Q: What is the starting design, and how does it sit on its target?

A: It is an antibody Fv against a bacterial ribosome-associated protein.

Target: MDDVPIRDESIRLGQFLKLANLIDSGADAKGVIADGRVLVNGEVETRRGRQLRGGDVVAFDGRSARVAQSR

Starting design: VH: EVQLEESGPELVKPGASVKISCKASGYTSTIHVMNWLRQKPGQGLEWIGWVYSLVSFYNEKFKDKATLTADTSSSIVYMHLSSLTSDDNAVYFCTRATPGGELKYWGEGTLLTVSS VL: DILMTQTPLSLPVSLGDQASISCRSSQSLVQDNGNNKLEWYLQKPGQSPTLLIYKASNRASGVPDRFSGSGSGTDFTLKISRVEAEDLGVYYCFQTFAATKTFGAGTKLEVK

Co-folded model of the target and the binder:
């Protein structure tokens, strides 16, 4: 599982999926999230706008990434 | 009705490894996250980690002790515990989380005894 | 890790009494949508734990209404309005806000 640094204190889930390459370029993040296919911290998350912070773990399609803050 | 069947009690020697299984039966969600917990004799609950398909995440305390895997074709999850000592004597629970992360369905627990 | 502190660790009661159990977290458990990621579990003697309360105040299916959860942020309370014999056991609070989940140490509810 890779640690993926973010610039700000938080990032939206939809943005993080792209930043972490958990979805392909051009794939519909809104659709996969709404369909309940994305986990945040071991829970199904259906809100594309969910805010993620350092330490949060996102899983999708057999892969995962952890949000890392620059400090 | 979801039922979780853990493998039976284990008696093992120090330094050995053990693999505990948890089989889900009943109806049928395509996506479910399985969690594992430890409870030493007379003590509280400790969260070990979760597994979902090819992805697992661990409490740092257990990262070098436990390995969680899933066989999605058979609806069985496994916990492998390595380098066993008497400090690992405990009951180990599997539990299936709801989509919201609540631990709703529980196995009966697997008693692990590490003999000297 | 988020530290979960339960008080008291032992709570002797007479049947029919009201019981109150406190759980305090070392950091806020409130998600961006306002939900508190705090759960209460009961483990009766010799049994697996069962879910009582989720999101701080919602009763799980089949849980009697004499159980109520309250609180927000870092301070949470479980109340039992009239303790029955079937309520005896150990109560745990559990946070799922962070990636690493943590339990409180437990509160044993027992007869005086």
């Amino acid at each position: 599982m890779d640690d993926v640094p973010i610039r700000d204190e938080s990032i939206r889930l939809g943005q993080f999926l792209k930043l972490a390459n958990l979805i392909d370029s051009g794939a519909d993040a809104k659709g996969v999230i709404a369909d309940g296919r994305v986990l945040v911290n071991g829970e199904v998350e259906t809100r594309r706008g969910r805010q993620l912070r350092g330490g949060d773990v996102v899983a999708f399609d057999g892969r995962s990434a952890r949000v890392a803050q620059s400090r | 009705e979801v039922q979780l069947e853990e493998s039976g009690p284990e008696l093992v020697k120090p330094g050995a490894s053990v693999k505990i299984s948890c089989k889900a039966s009943g109806y049928t969600s395509t996506i479910h996250v399985m969690n594992w917990l430890r409870q030493k004799p007379g003590q509280g609950l400790e969260w070990i980690g979760w597994v979902y398909s090819l992805v697992s995440f661990y409490n740092e305390k257990f990262k070098d002790k436990a390995t969680l895997t899933a066989d999605t074709s058979s609806s069985i999850v496994y916990m492998h515990l390595s380098s066993l000592t008497s400090d690992d004597n405990a009951v180990y629970f599997c539990t299936r989380a709801t989509p919201g992360g609540e631990l709703k369905y529980w196995g009966e627990g697997t008693l692990l005894t590490v003999s000297s | 890790d988020i530290l979960m502190t339960q008080t008291p660790l032992s709570l002797p009661v007479s049947l029919g009494d009201q019981a109150s159990i406190s759980c305090r977290s070392s950091q806020s458990l409130v998600q961006d949508n306002g939900n508190n990621k705090l759960e209460w579990y009961l483990q009766k003697p010799g049994q697996s734990p069962t879910l009582l309360i989720y999101k701080a105040s919602n009763r799980a299916s089949g849980v009697p209404d004499r159980f109520s959860g309250s609180g927000s942020g870092t301070d949470f309370t479980l109340k039992i309005s009239r303790v029955e014999a079937e309520d005896l056991g150990v109560y745990y609070c559990f946070q799922t806000f962070a990636a690493t989940k943590t339990f409180g140490a437990g509160t044993k509810l027992e007869v005086k």

Structures and outcomes alike come from a prediction model's assessment of each interface, not from measurement. Numbering is sequential along each chain. Antibody residues are marked heavy or light, and the others are the target's.

The heavy chain covers a largely nonpolar patch around Leu39, Val44, Val57 and Ala59. The light chain makes salt bridges to Glu43 and Arg47 and hydrogen bonds to Asn41. This design is the first reference, and each step is compared with the best so far.

Q: How does heavy valine 55 to tyrosine fare?

A: This CDR-H2 valine rests against Ala59, Gly62 and Arg63. The substitution ranks lower. Tyrosine keeps those neighbors, reaches Phe60 and hydrogen bonds to the backbone of Asp61 and Gly62, so the contacts do not explain the drop.

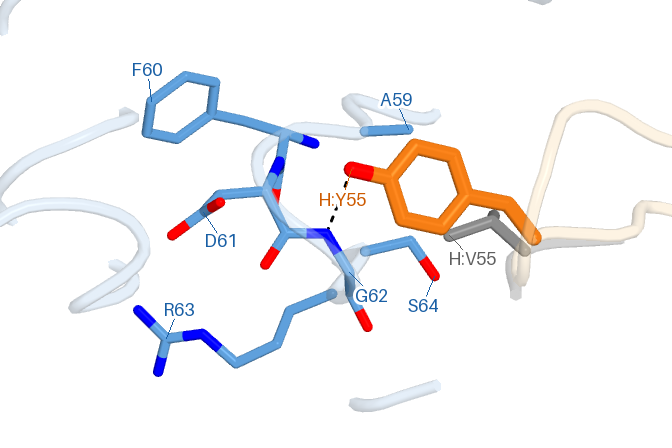
Heavy valine 55 to tyrosine beside Ala59 through Ser64, with the old side chain gray, the new one orange and target residues blue. Dashes in these pictures mark polar contacts in a single prediction; the discussion ignores those that don't recur across predictions.

Q: And heavy tyrosine 52 to methionine?

A: The tyrosine, also in CDR-H2, lies against Leu39. The calculation strongly disfavors methionine and yields no reliable placement of the antibody. A flexible chain may be a poor replacement for a flat ring against this leucine.

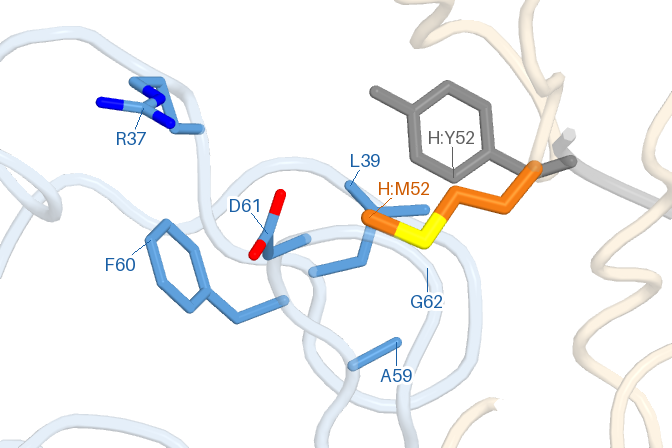
Heavy tyrosine 52 to methionine, with Arg37, Leu39 and Ala59 through Gly62.

Q: What about light aspartate 32 to asparagine?

A: In CDR-L1, the aspartate forms a salt bridge with Arg47 and a hydrogen bond to the Gln51 backbone. Asparagine ranks far lower, and the binding mode becomes uncertain. It has nearly the same shape but no charge, which points to the salt bridge as important.

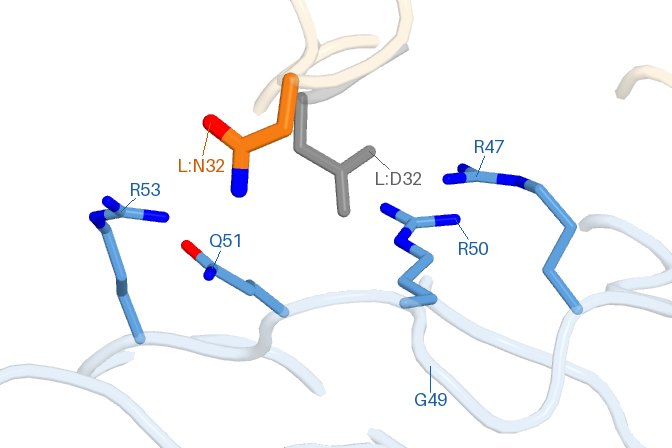
Light aspartate 32 to asparagine, overlaid on the earlier pose near Arg47, Arg50 and Gln51.

Q: What happens with heavy isoleucine 31 to glutamate?

A: This CDR-H1 residue only grazes Gly36 and Arg37. Glutamate is heavily disfavored, with no dependable arrangement of the complex. Despite the nearby arginine, a charge may be costly at the edge of the nonpolar patch.

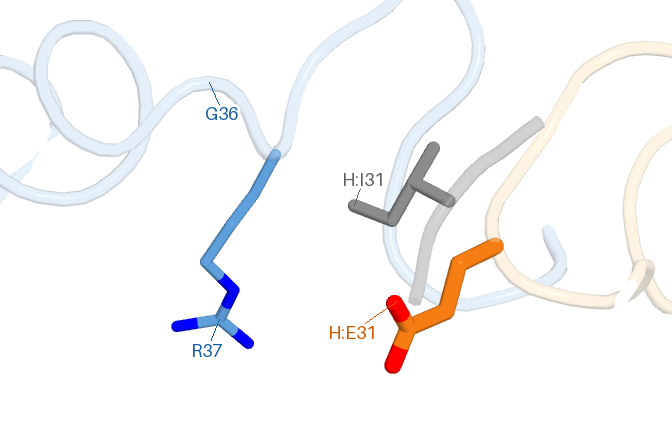
Heavy isoleucine 31 to glutamate, superimposed on the earlier pose beside Gly36 and Arg37.

Q: And light threonine 96 to asparagine?

A: The threonine hydrogen bonds to Glu43 from CDR-L3. The variant ranks much lower, and its position on the target is unresolved. Asparagine can also donate hydrogen bonds, but perhaps not with the geometry of threonine's short hydroxyl-bearing side chain.

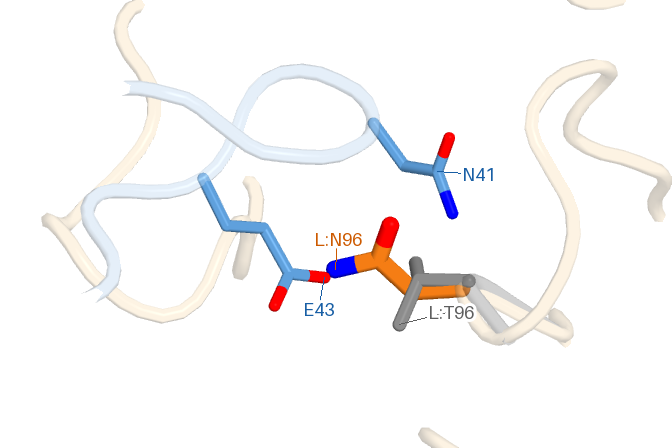
Light threonine 96 to asparagine, laid onto the earlier pose with Asn41 and Glu43.

Q: What does heavy valine 55 to proline do?

A: The reference still has valine against Ala59, Gly62 and Arg63. Proline is strongly disfavored by the calculation. The antibody sits differently, with proline meeting Leu39 and Val44 instead. Its constrained backbone may reshape CDR-H2.

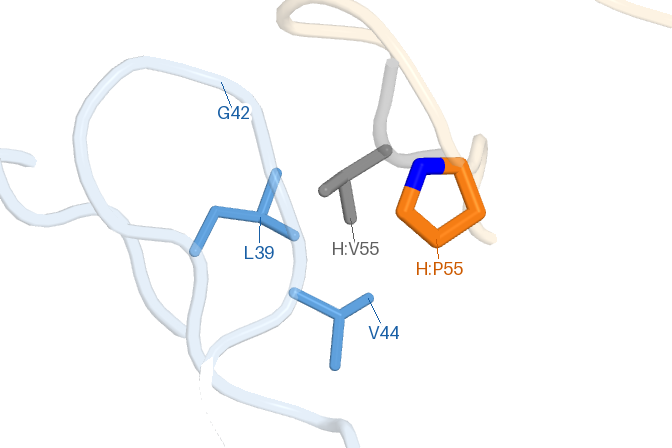
Heavy valine 55 to proline near Leu39, Gly42 and Val44, with the old binder laid onto the new pose.

Q: How about heavy proline 99 to tyrosine?

A: This CDR-H3 proline nestles against Val44, and their backbones share a hydrogen bond. Tyrosine ranks far lower and leaves the docking in doubt. Losing proline's rigidity could disturb that close backbone pairing.

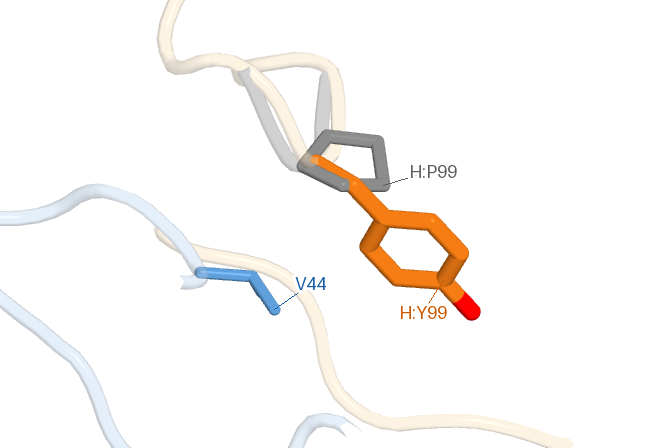
Heavy proline 99 to tyrosine, overlaid on the earlier pose at Val44.

Q: And heavy isoleucine 31 to phenylalanine?

A: Isoleucine makes only its glancing contact with Gly36 and Arg37. The calculation favors phenylalanine, which enters the reference. The ring settles against Leu39 and Val44, while heavy Val33 loses contact with Leu39. Better coverage of these nonpolar side chains probably accounts for the gain.

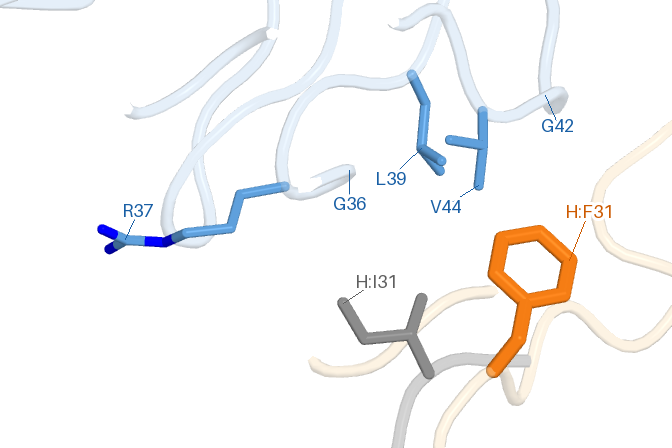
Heavy isoleucine 31 to phenylalanine among Gly36, Arg37, Leu39, Gly42 and Val44.

Q: What comes of heavy proline 99 to asparagine?

A: Proline still supplies the contact and backbone hydrogen bond with Val44. Asparagine ranks much lower, without a trustworthy model of the complex. Since a modest polar residue fares as poorly as a bulky aromatic one, proline's own shape and stiffness seem to matter.

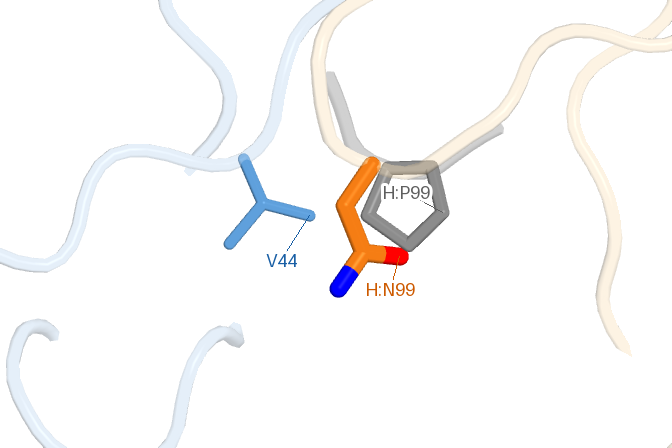
Heavy proline 99 to asparagine, placed on the earlier pose next to Val44.

Q: And light aspartate 32 to tryptophan?

A: The aspartate pairs with Arg47 and bonds to the Gln51 backbone. This substitution is sharply disfavored. Tryptophan leans on Arg50 and Gln51 but makes neither polar interaction, and the added surface apparently cannot compensate.

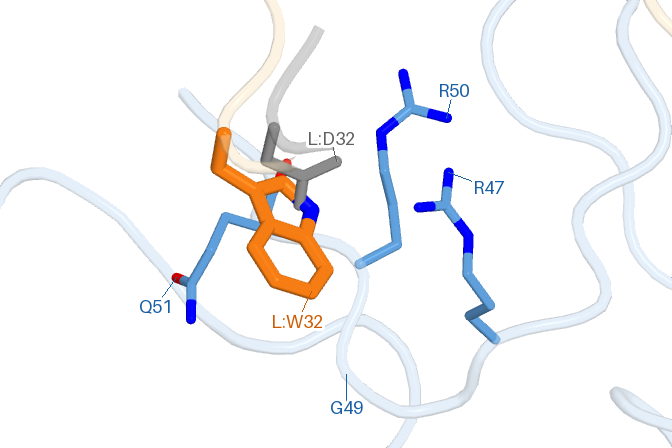
Light aspartate 32 to tryptophan, with Arg47, Gly49, Arg50 and Gln51.

Q: How does heavy tyrosine 52 to histidine compare?

A: Tyrosine's contact is with Leu39. Histidine ranks higher and joins heavy Phe31 in the reference. It keeps the Leu39 contact, and heavy Phe57 touches Arg66, as it does in the starting design. Taken with methionine, this suggests a flat ring suits the site, though the contacts do not show why the smaller ring is preferred.

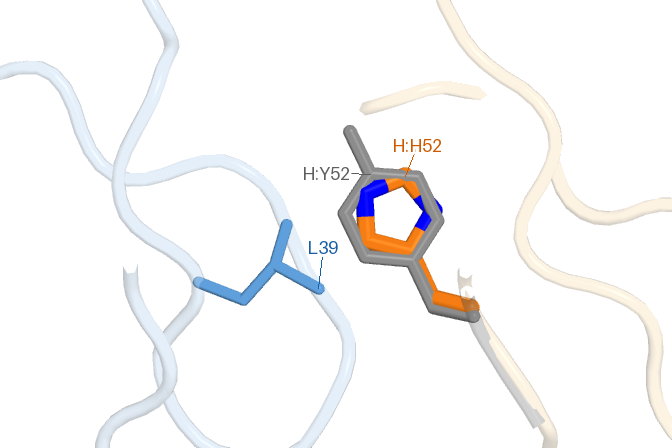
Heavy tyrosine 52 to histidine beside Leu39.

Q: What about heavy glycine 101 to leucine?

A: The glycine, in CDR-H3, just brushes Glu43. Leucine is disfavored by the calculation. It presses against Gly42 and Glu43, and light Gln31 replaces light Thr96 in hydrogen bonding to Glu43. Light Asp32 no longer rests against Gln51, nor heavy Phe57 against Arg66. The extra bulk probably disturbs the polar network around Glu43.

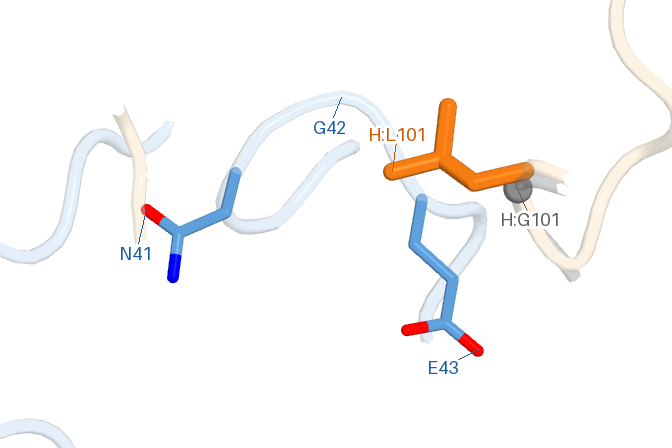
Heavy glycine 101 to leucine, with Asn41, Gly42 and Glu43.

Q: And heavy phenylalanine 31 to tryptophan?

A: Phenylalanine covers Leu39 and Val44. Tryptophan ranks below it and touches Gly36 instead. Heavy Val33 and heavy Trp50 pick up Leu39, while heavy Phe57 loses Arg66. The larger ring system seems not to fit where phenylalanine sits.

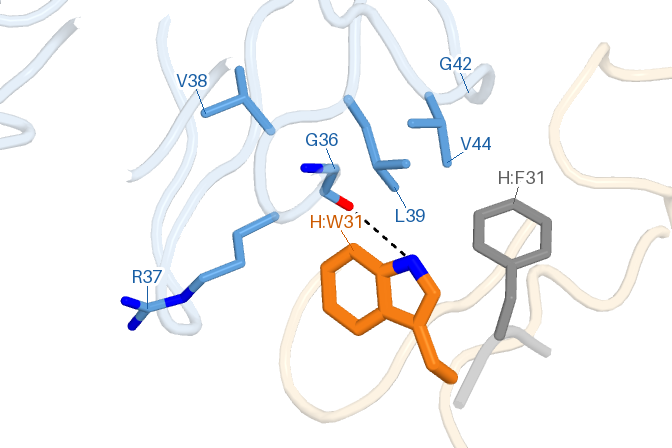
Heavy phenylalanine 31 to tryptophan near Gly36, Leu39 and Val44.

Q: What happens with light aspartate 32 to glutamine?

A: In the current reference, aspartate lies against Arg50 and Gln51 as well as making its salt bridge and backbone hydrogen bond. Glutamine ranks lower. It keeps the contact and hydrogen bond with Gln51 but loses Arg47 and Arg50. Heavy Leu54 gains Gly62, and heavy Phe57 loses Arg66. Every replacement here removes the negative charge, the likely common cause.

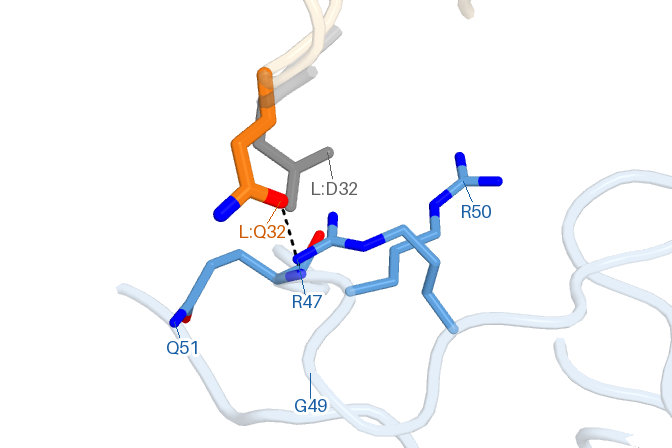
Light aspartate 32 to glutamine, with Arg47, Gly49, Arg50 and Gln51.

Q: And light alanine 98 to serine?

A: This CDR-L3 alanine skims Asn41. The ranking is essentially unchanged, so the reference keeps alanine. Serine's contact is just as faint, suggesting that its hydroxyl adds little. Heavy Phe57 again loses Arg66, so that contact alone seems not to decide outcomes.

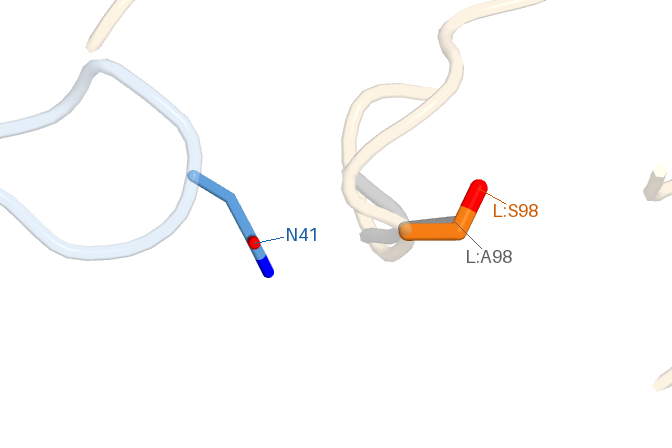
Light alanine 98 to serine beside Asn41.

Q: Which design is best overall?

A: The one combining heavy isoleucine 31 to phenylalanine with heavy tyrosine 52 to histidine. It ranks far higher than the start, and its interface is confidently predicted.

Final design: VH: EVQLEESGPELVKPGASVKISCKASGYTSTFHVMNWLRQKPGQGLEWIGWVHSLVSFYNEKFKDKATLTADTSSSIVYMHLSSLTSDDNAVYFCTRATPGGELKYWGEGTLLTVSS VL: DILMTQTPLSLPVSLGDQASISCRSSQSLVQDNGNNKLEWYLQKPGQSPTLLIYKASNRASGVPDRFSGSGSGTDFTLKISRVEAEDLGVYYCFQTFAATKTFGAGTKLEVK

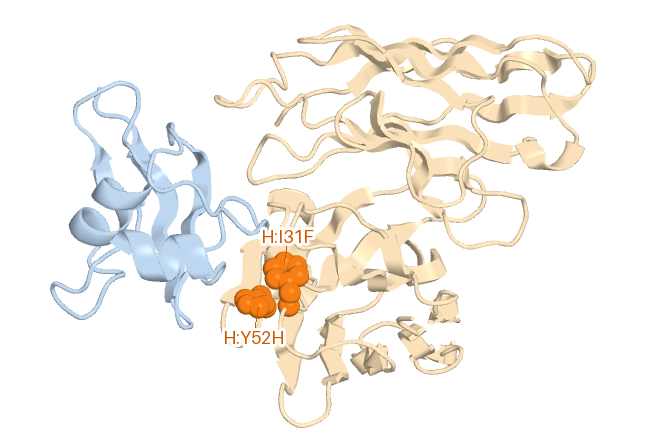
The final complex, with the target pale blue, the binder pale orange and the side chains that differ from the start as orange spheres.

Q: What does this target want from a binder?

A: The predictions favor well-fitted rings against the nonpolar patch: heavy Phe31 over Leu39 and Val44, heavy His52 on Leu39, and heavy Pro99 holding its backbone to Val44. Compact heavy Val55 suits the surface by Ala59. On the polar side, they favor negatively charged light Asp32 opposite Arg47, the hydroxyl of light Thr96 at Glu43, and the space left by heavy Gly101.

Heavy Trp50 and Phe57 and light Asn33, Lys37, Phe97, Ala99 and Lys101 also contribute contacts, though no substitution tests them.

The predictions argue against neutralizing light Asp32, replacing heavy Pro99 or swapping light Thr96 for asparagine. They also disfavor glutamate or tryptophan at heavy 31, methionine at heavy 52, tyrosine or proline at heavy 55, and bulk at heavy 101. Fit and charge pairing appear to matter more than simply touching more of the target.